# A minibinder on the helix and sheet edge of an ACT domain

The binder covered a patch of an ACT domain-containing protein from Nevskiales, made up of a helix, the exposed edge of a neighbouring β-strand and the loops around them. The starting design, a 72-residue minibinder, laid its fourth strand along that edge and its helix against the target's helix. All structures and binding outcomes here were computed, and none was measured at the bench.

Target sequence: MSASTLVVYVLEADDRAGVMHAIAAVFAHRGLSMHSLLADTGRKPSRILVSFDGTERQQKLVQQVLTRLHHVQSVRVLRTDSPELRAIAVGRMCGPLPQLAEVIAQTQGDAVMLSGRYRDVEAAVSELESRGLIAEVARSLVAL

Starting design: GIKIKEYSDDELGDTIIVFKSDSGNTGTLLDSKKKGSRKIIVNFPKKNKKESNEFALELFKEADKLFEKRKK

Structure prediction before any mutation:
Amino acid sequence: MSASTLVVYVLEADDRAGVMHAIAAVFAHRGLSMHSLLADTGRKPSRILVSFDGTERQQKLVQQVLTRLHHVQSVRVLRTDSPELRAIAVGRMCGPLPQLAEVIAQTQGDAVMLSGRYRDVEAAVSELESRGLIAEVARSLVAL
Amino acid sequence: GIKIKEYSDDELGDTIIVFKSDSGNTGTLLDSKKKGSRKIIVNFPKKNKKESNEFALELFKEADKLFEKRKK
């Protein structure tokens, strides 16, 4: 079976009007869509993380097109198992948390923050959700 | 439609704009003048590609307007 997997593109780009729009157009013109986008456009170069769930063929095509965009300086691709891809998840505890060996868990009141590698954070959140121990989860990606 | 809500703190130079679509797409623009930081976070939890792409393109038009005003 052809597998669709999540990848994260890490772009460094000029801080110019229209760059973000151009990135979105890459997906729109091809009938694809981003899963999420996080950008820091106030620094030089701007740094933009775009997650995309697609087949290997689609992922390569998108990478090639993004790399050719006029104001994009570089593009790297991180797989979900990359140690460079980190995540933070914040949620509300709905019961006592079990021991979570692969992530750092910090609590304050009924709030919990989980941090670590993307893969480990998502696995922990999935387990906690399946057991009804966390709710209202918000997430953020970080690339090293 | 896209609902837009803006929060400003003139003393710190922070502006936060939150975008939300009827279909559940969300976006946040953070512009912190004193820290020299501009951040954009967009999430597309729905699987309607056309709606997600339209949301992203509209959000980035608003982001360009906000950031261009700061250059003056």
């Amino acid at each position: 079976m052809s597998a669709s997997t999540l990848v994260v593109y890490v772009l460094e780009a000029d801080d110019r009007a229209g760059v973000m729009h151009a990135i979105a157009a890459v997906f729109a013109h091809r009938g694809l869509s981003m899963h999420s986008l996080l950008a820091d456009t106030g620094r030089k170069p701007s740094r933009i993380l775009v997650s995309f769930d697609g087949t290997e063929r689609q992922q390569k095509l998108v990478q090639q097109v993004l790399t050719r965009l006029h104001h994009v300086q570089s593009v790297r691709v991180l797989r979900t198992d990359s140690p460079e891809l980190r995540a933070i998840a914040v949620g509300r505890m709905c019961g006592p948390l079990p021991q979570l060996a692969e992530v750092i868990a910090q609590t304050q009141g009924d709030a919990v923050m989980l941090s670590g590698r993307y893969r480990d954070v998502e696995a922990a959140v999935s387990e906690l959700e399946s057991r009804g121990l966390i709710a209202e989860v918000a997430r953020s990606l970080v690339a090293l | 439609g896209i609902k837009i809500k803006e929060y400003s703190d003139d003393e710190l130079g922070d502006t936060i704009i939150v975008f939300k679509s009827d279909s559940g797409n969300t976006g946040t623009l953070l512009d912190s003048k004193k820290k020299g930081s501009r951040k954009i976070i967009v999430n597309f939890p729905k699987k309607n590609k056309k709606e997600s792409n339209e949301f992203a393109l509209e959000l980035f038009k608003e982001a360009d307007k906000l950031f261009e005003k700061r250059k003056k």

Binder residues R38 to F44 ran beside the target's strand, while K49, N53, L57, F60 and D64 lined the binder's helix. Each mutant was built from the incumbent, the best design up to that point, and compared with it.

## The helix face and the outer side of the strand

The predicted effect of N43Q+L57F on binding, judged against the starting design, was an improvement. The binder's L57 had rested on target H21 and A24, and phenylalanine kept those contacts while extending to A25 and A28. Alanines leave a shallow surface on a helix, which a broad ring can cover well. Q43 only brushed target H35 and S36, as N43 had, and now also R139. The ring seemed the likelier contributor, but the edits were not tested apart. Both were carried forward.

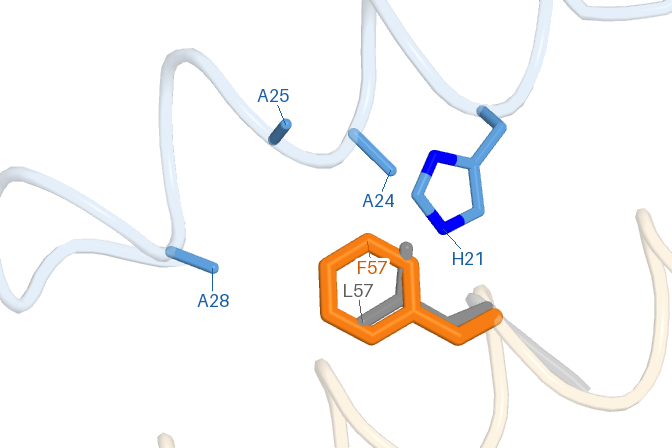
L57F beside target H21, A24, A25 and A28, with the old side chain gray, the new one orange and target residues blue. Only one of the repeated predictions is pictured each time, with dashes for its possible hydrogen bonds; only those that persist from model to model count as bonds in the text.

Against the incumbent, the K39L mutant lost on predicted affinity. The binder's K39 had formed a salt bridge with target D40. Leucine still touched D40 but offered no charge to pair with the carboxylate, which probably accounted for the loss. Lysine was retained.

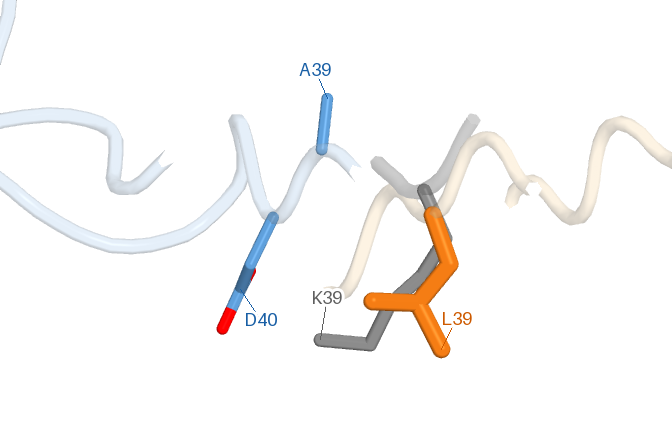
K39L with target A39 and D40.

Next came K61D, which was predicted to help binding. The binder's K61 had made no lasting contact with the target, whereas aspartate lay against target H21 and hydrogen-bonded to it. A short carboxylate is a good acceptor for a histidine NH, so the edit plausibly put an idle position to use. Binder I40 also picked up contact with target L37. This mutant became the incumbent.

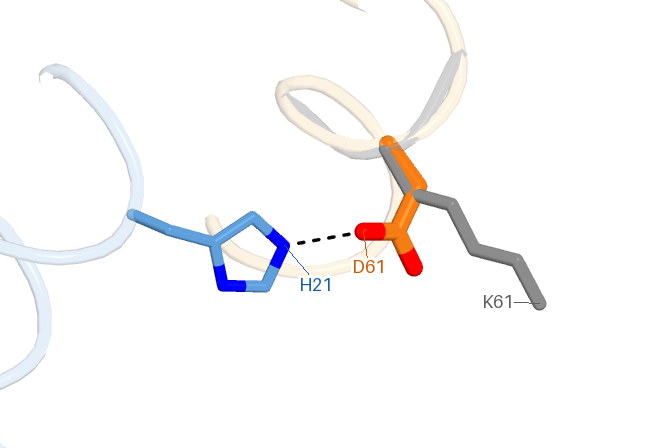
K61D with target H21.

## The seam between helix and strand

In comparison to the incumbent, the binder carrying F60L showed a loss of computed affinity. Its F60 had spanned M20, H21 and A24 on the target's helix and L37 on the target's strand, but leucine reached only M20 and H21. Although binder F44 gained contact with target S36, binder I40 lost M20, and binder D64 lost both A17 and its hydrogen bond to the G18 backbone. The smaller side chain appeared to underfill the seam and loosen its neighbours. F60 stayed.

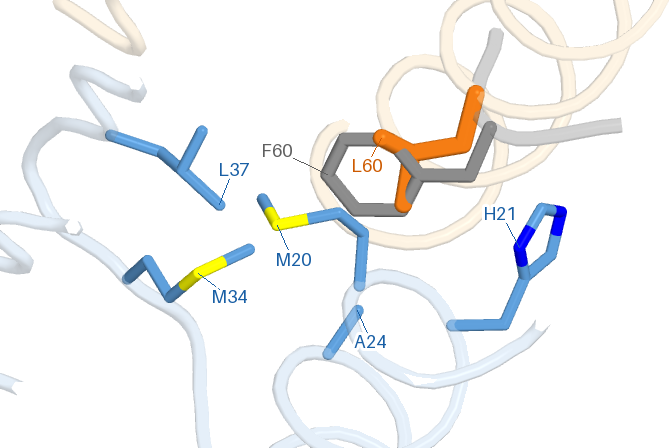
F60L among target M20, H21, A24, M34 and L37.

The F44W mutant was modelled as a much weaker binder than the incumbent it was built from. The binder's F44 had sat against target M34 and H35, with a backbone hydrogen bond to H35. With tryptophan there, the binder could not be placed reliably on the target. The larger indole may have been hard to accommodate at this end of the strand pairing, and the edit was dropped.

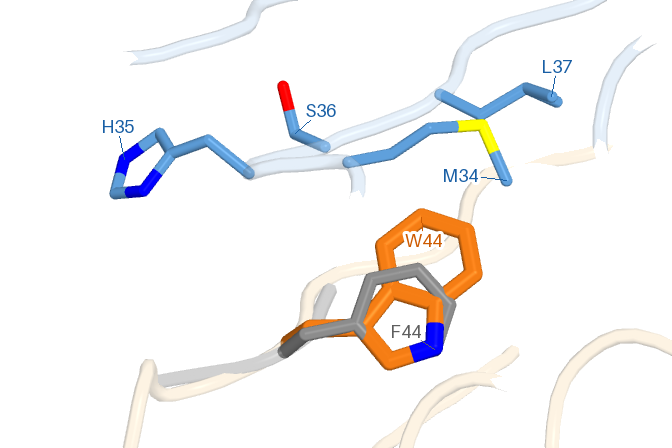
F44W near target M34, H35, S36 and L37.

## The loop ahead of the target's helix

The model estimated that F44W+F67Y sharply diminished binding. Here W44 did find a place, keeping the backbone bond to target H35 and touching M34 through L37, while binder I40 lost contact with target L37 and A39. The binder's F67 had only grazed target T41, but Y67 lay along D15, R16 and A17 and hydrogen-bonded to the D15 backbone. Since F44W had already done badly alone, it was the likelier cause, perhaps by disturbing the strand's fit. The incumbent was unchanged.

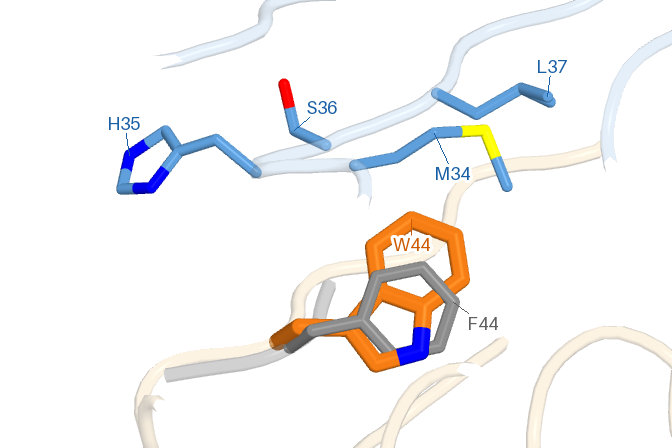
F44W, from the F44W+F67Y mutant, with target M34, H35, S36 and L37.

For I41K+F67Y, the predicted effect on binding was an improvement over the incumbent. The binder's Y67 again settled on target D15, R16 and A17, its added hydroxyl providing a way to bond to the loop backbone that phenylalanine lacked. K41 leaned on target L38 as isoleucine had, since lysine's long stem can serve as a hydrophobic surface. Binder R38 gained a hydrogen bond to the target's R16 backbone and K39 gained packing against D40, while I40 lost its side contact with A39. The contacts pointed toward the tyrosine, though neither edit was tested alone. Both were kept.

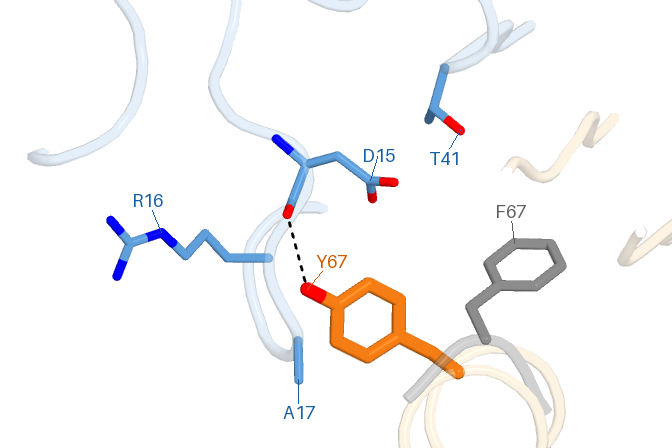
F67Y with target D15, R16, A17 and T41.

Against the new incumbent, E68F lost heavily on predicted affinity. The binder's E68 had barely reached target A17, and the mutant gave no trustworthy docked structure. Replacing a charge at the rim with a large hydrophobic ring may have been unfavourable, but so faint a contact did not explain the size of the loss. E68 remained.

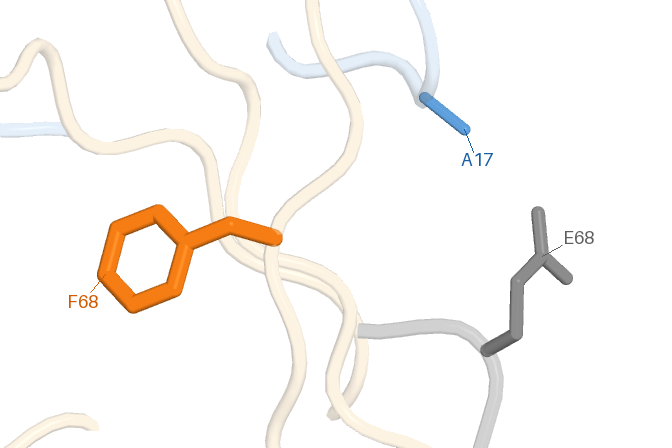
E68F near target A17, with the mutant laid onto the earlier design's pose.

## Along the binder's helix and the facing strand

K41Y+F57S was predicted to hurt binding badly. The binder's Y41 touched target L38, just as lysine had. S57, however, only skimmed target H21, giving up the ring's coverage of A24, A25 and A28. Along the binder's strand, R38 traded its hydrogen bond to the target's R16 backbone for one to T41, K39 formed a salt bridge with D40, and I40 regained A39. These gains did not compensate. Uncovering the target's helix was the most plausible cause, although K41Y could not be excluded, and neither edit was adopted.

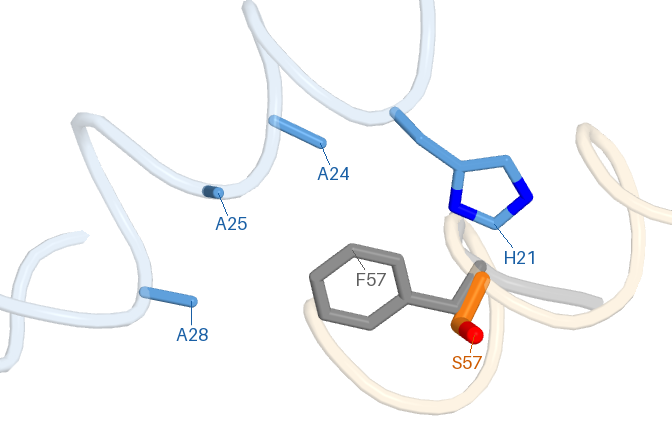
F57S facing target H21, A24, A25 and A28.

Compared with the incumbent, the binder carrying K49T+F60Y showed a large loss of expected affinity, and its position on the target was uncertain. The binder's K49 had stretched over target L32 and S33 and hydrogen-bonded to the G31 backbone, a reach threonine would struggle to match. Tyrosine at 60 would have brought a hydroxyl into the largely nonpolar seam by target M20, A24 and L37. Either could have done the damage, and both were discarded.

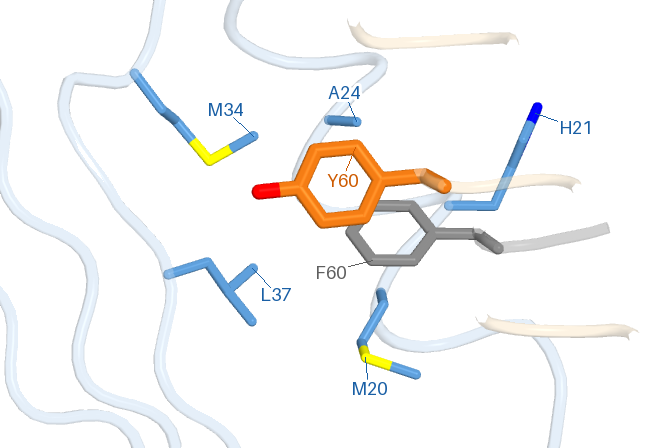
F60Y with target M20, H21, A24, M34 and L37.

The A56E mutant came out as a far weaker binder than the incumbent in the prediction, with no dependable binding arrangement. The binder's A56 had only lightly touched target A24 and M34. A light contact need not mean spare room, and glutamate probably forced both bulk and charge into a tight, nonpolar space. Alanine was kept.

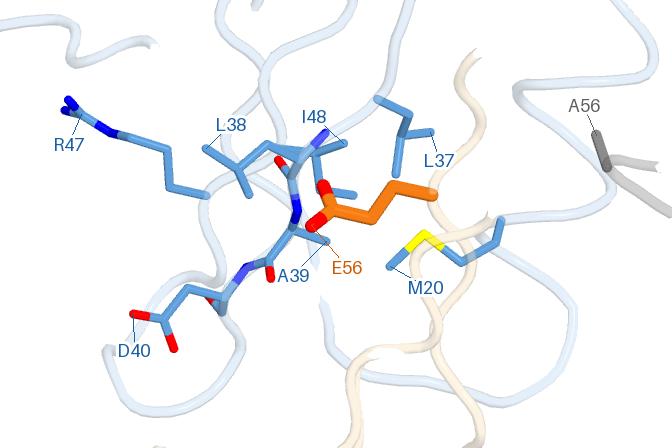
A56E, laid onto the earlier design's pose, with target M20, L37, L38, A39, D40, R47 and I48.

The model estimated that I40L+F60Q greatly diminished binding, and it did not settle on a convincing complex. The binder's I40 had touched target M20 and paired backbones with A39, while F60 met M20 from the helix side. Glutamine would have put a polar amide where the ring had been, and leucine lacks the β-branching that suits a strand. The earlier F60L result cast suspicion on position 60, without clearing I40L. The pair was set aside.

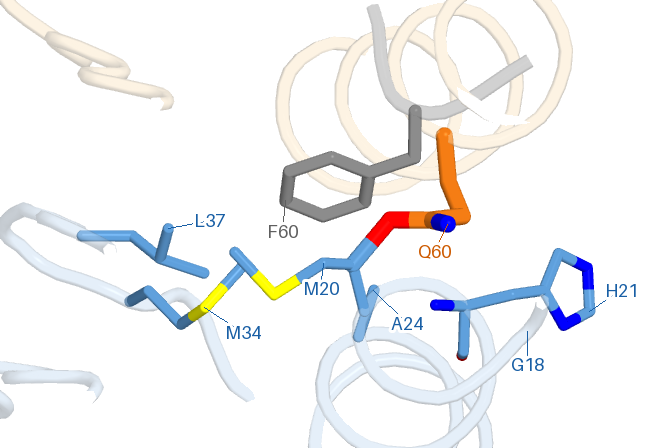
F60Q among target G18, M20, H21, A24, M34 and L37.

The computed effect of N53P on binding was a large reduction, and the mutant could not be docked with any certainty. The binder's N53 had rested on target A28 and hydrogen-bonded to the L32 backbone. Proline cannot donate such a bond and also tends to break helices, so it may have harmed both the contact and the structure behind it. N53 stayed.

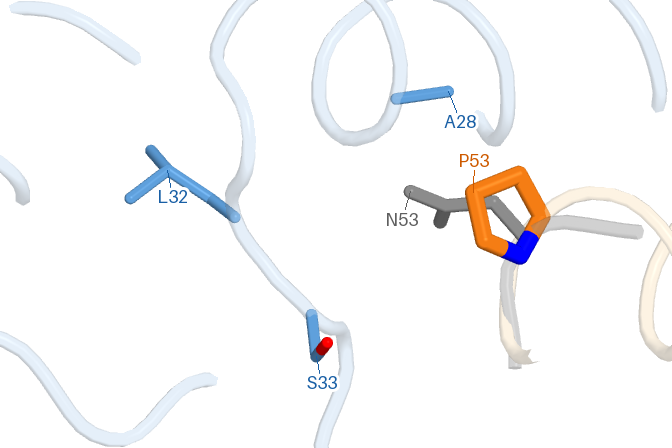
N53P beside target A28, L32 and S33.

F60L, tried again now that the incumbent held K41 and Y67, lost on predicted affinity by a wide margin. As before, leucine kept target M20 and H21 but gave up A24 and L37. Seeing this in both backgrounds supported the inference that the seam called for the ring's full reach. Phenylalanine was again retained.

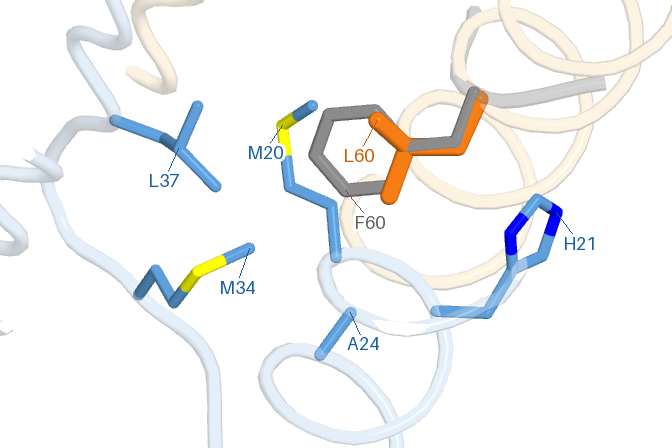
F60L in the later background, with target M20, H21, A24, M34 and L37.

N53F+R70D was predicted to hurt binding severely. The binder's F53 touched target F27 and A28 but gave up the hydrogen bond to the L32 backbone. R70 had only grazed target D15, and D70 made no persistent contact. Binder R38 also lost its salt bridge with target D15, its bond to the R16 backbone and its packing against T41. A new carboxylate near D15 may have repelled it or drawn R38 away. With polar links lost at both ends of the interface, the blame could not be assigned, and neither edit was kept.

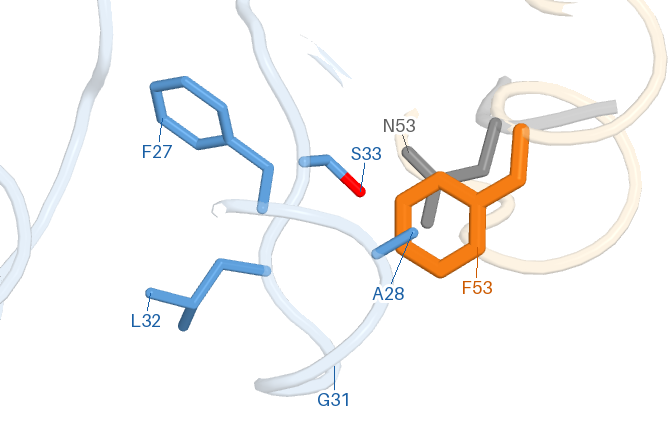
N53F with target F27, A28, G31, L32 and S33.

Relative to the incumbent, the binder carrying I40V+A56L showed a steep drop in modelled affinity and had no reliable placement. Valine would have shortened the binder's reach toward target M20, and leucine would have crowded the space by target A24 and M34. Together with A56E, this suggested that size alone could be a problem at 56, though I40V might have contributed. The incumbent stood.

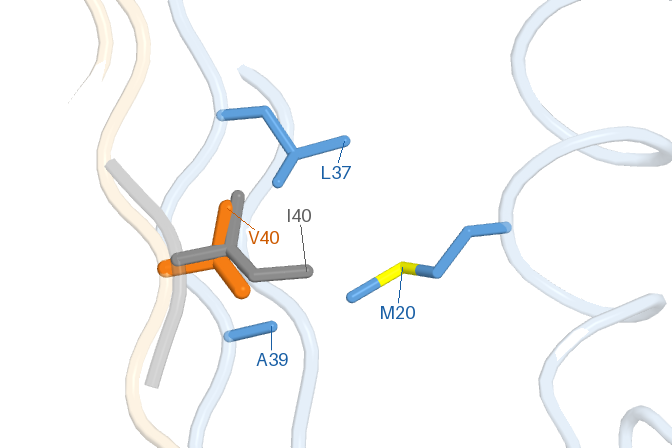
I40V near target M20, L37 and A39.

The V42A mutant, built from that same incumbent, was predicted to be the stronger binder. The binder's V42 had by then been engaging target L37 only through a backbone hydrogen bond, which alanine preserved. The changes lay elsewhere: binder F44 gained contact with target S36, N53 with S33, and F60 with M34. Binder K49 lost its bond to the target's G31 backbone, and F57 lost H21. Trimming the valine may have let the surrounding side chains settle closer to the target. The edit was kept.

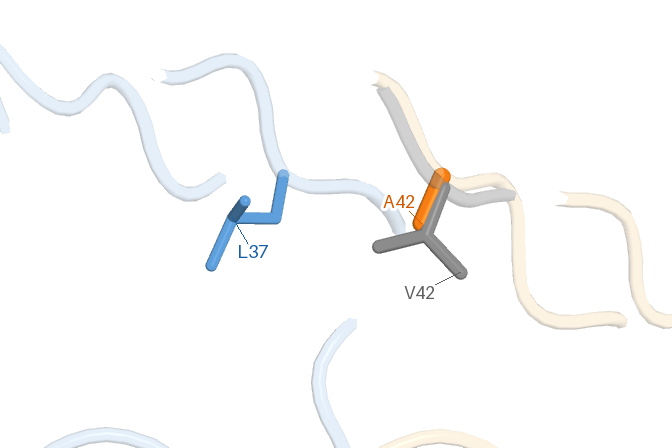
V42A beside target L37.

## What the target wants from a binder

The best design overall carried I41K+V42A+N43Q+L57F+K61D+F67Y. It was predicted to bind far better than the starting design, with a confidently modelled interface.

Final design: GIKIKEYSDDELGDTIIVFKSDSGNTGTLLDSKKKGSRKIKAQFPKKNKKESNEFAFELFDEADKLYEKRKK

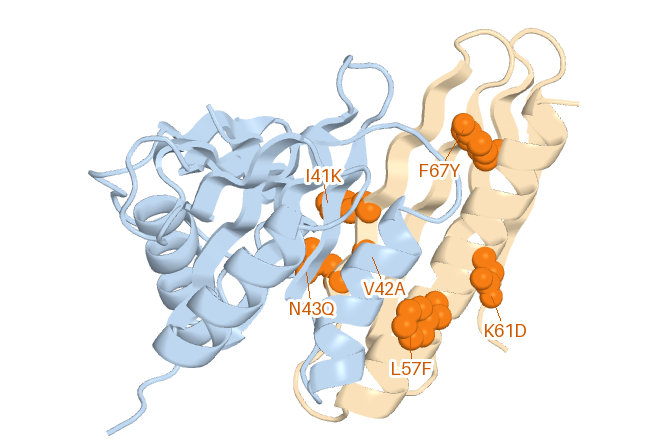
The whole final complex, with the target pale blue, the binder pale orange and side chains that differ from the start as orange spheres.

The predictions favored a binder strand paired with the target's edge, binder positions 38, 40, 42 and 44 bonding backbone to backbone with target T41, A39, L37 and H35. Around that pairing they favored close-fitting nonpolar side chains: F60 across the seam between target M20 and L37, F44 at M34, I40 at M20, and F57 over the target's helical alanines. Small residues suited positions 42 and 56.

Polar groups belonged around the edges. The binder's R38 and K39 faced target D15 and D40, and in the final model its K46 formed a salt bridge with target D53. Binder D61 and D64 hydrogen-bonded to target H21, while N53, D64 and Y67 bonded to the target backbone at L32, G18 and D15.

The clearest things to avoid, on these predictions, were leucine at 39 or 60, tryptophan at 44, proline at 53, glutamate at 56 and phenylalanine at 68. Evidence from paired edits, which was less certain, also argued against polar groups at 60, a small residue at 57, bulk at 56, changes to I40, a shorter side chain at 49, a ring at 53 and an acid at 70.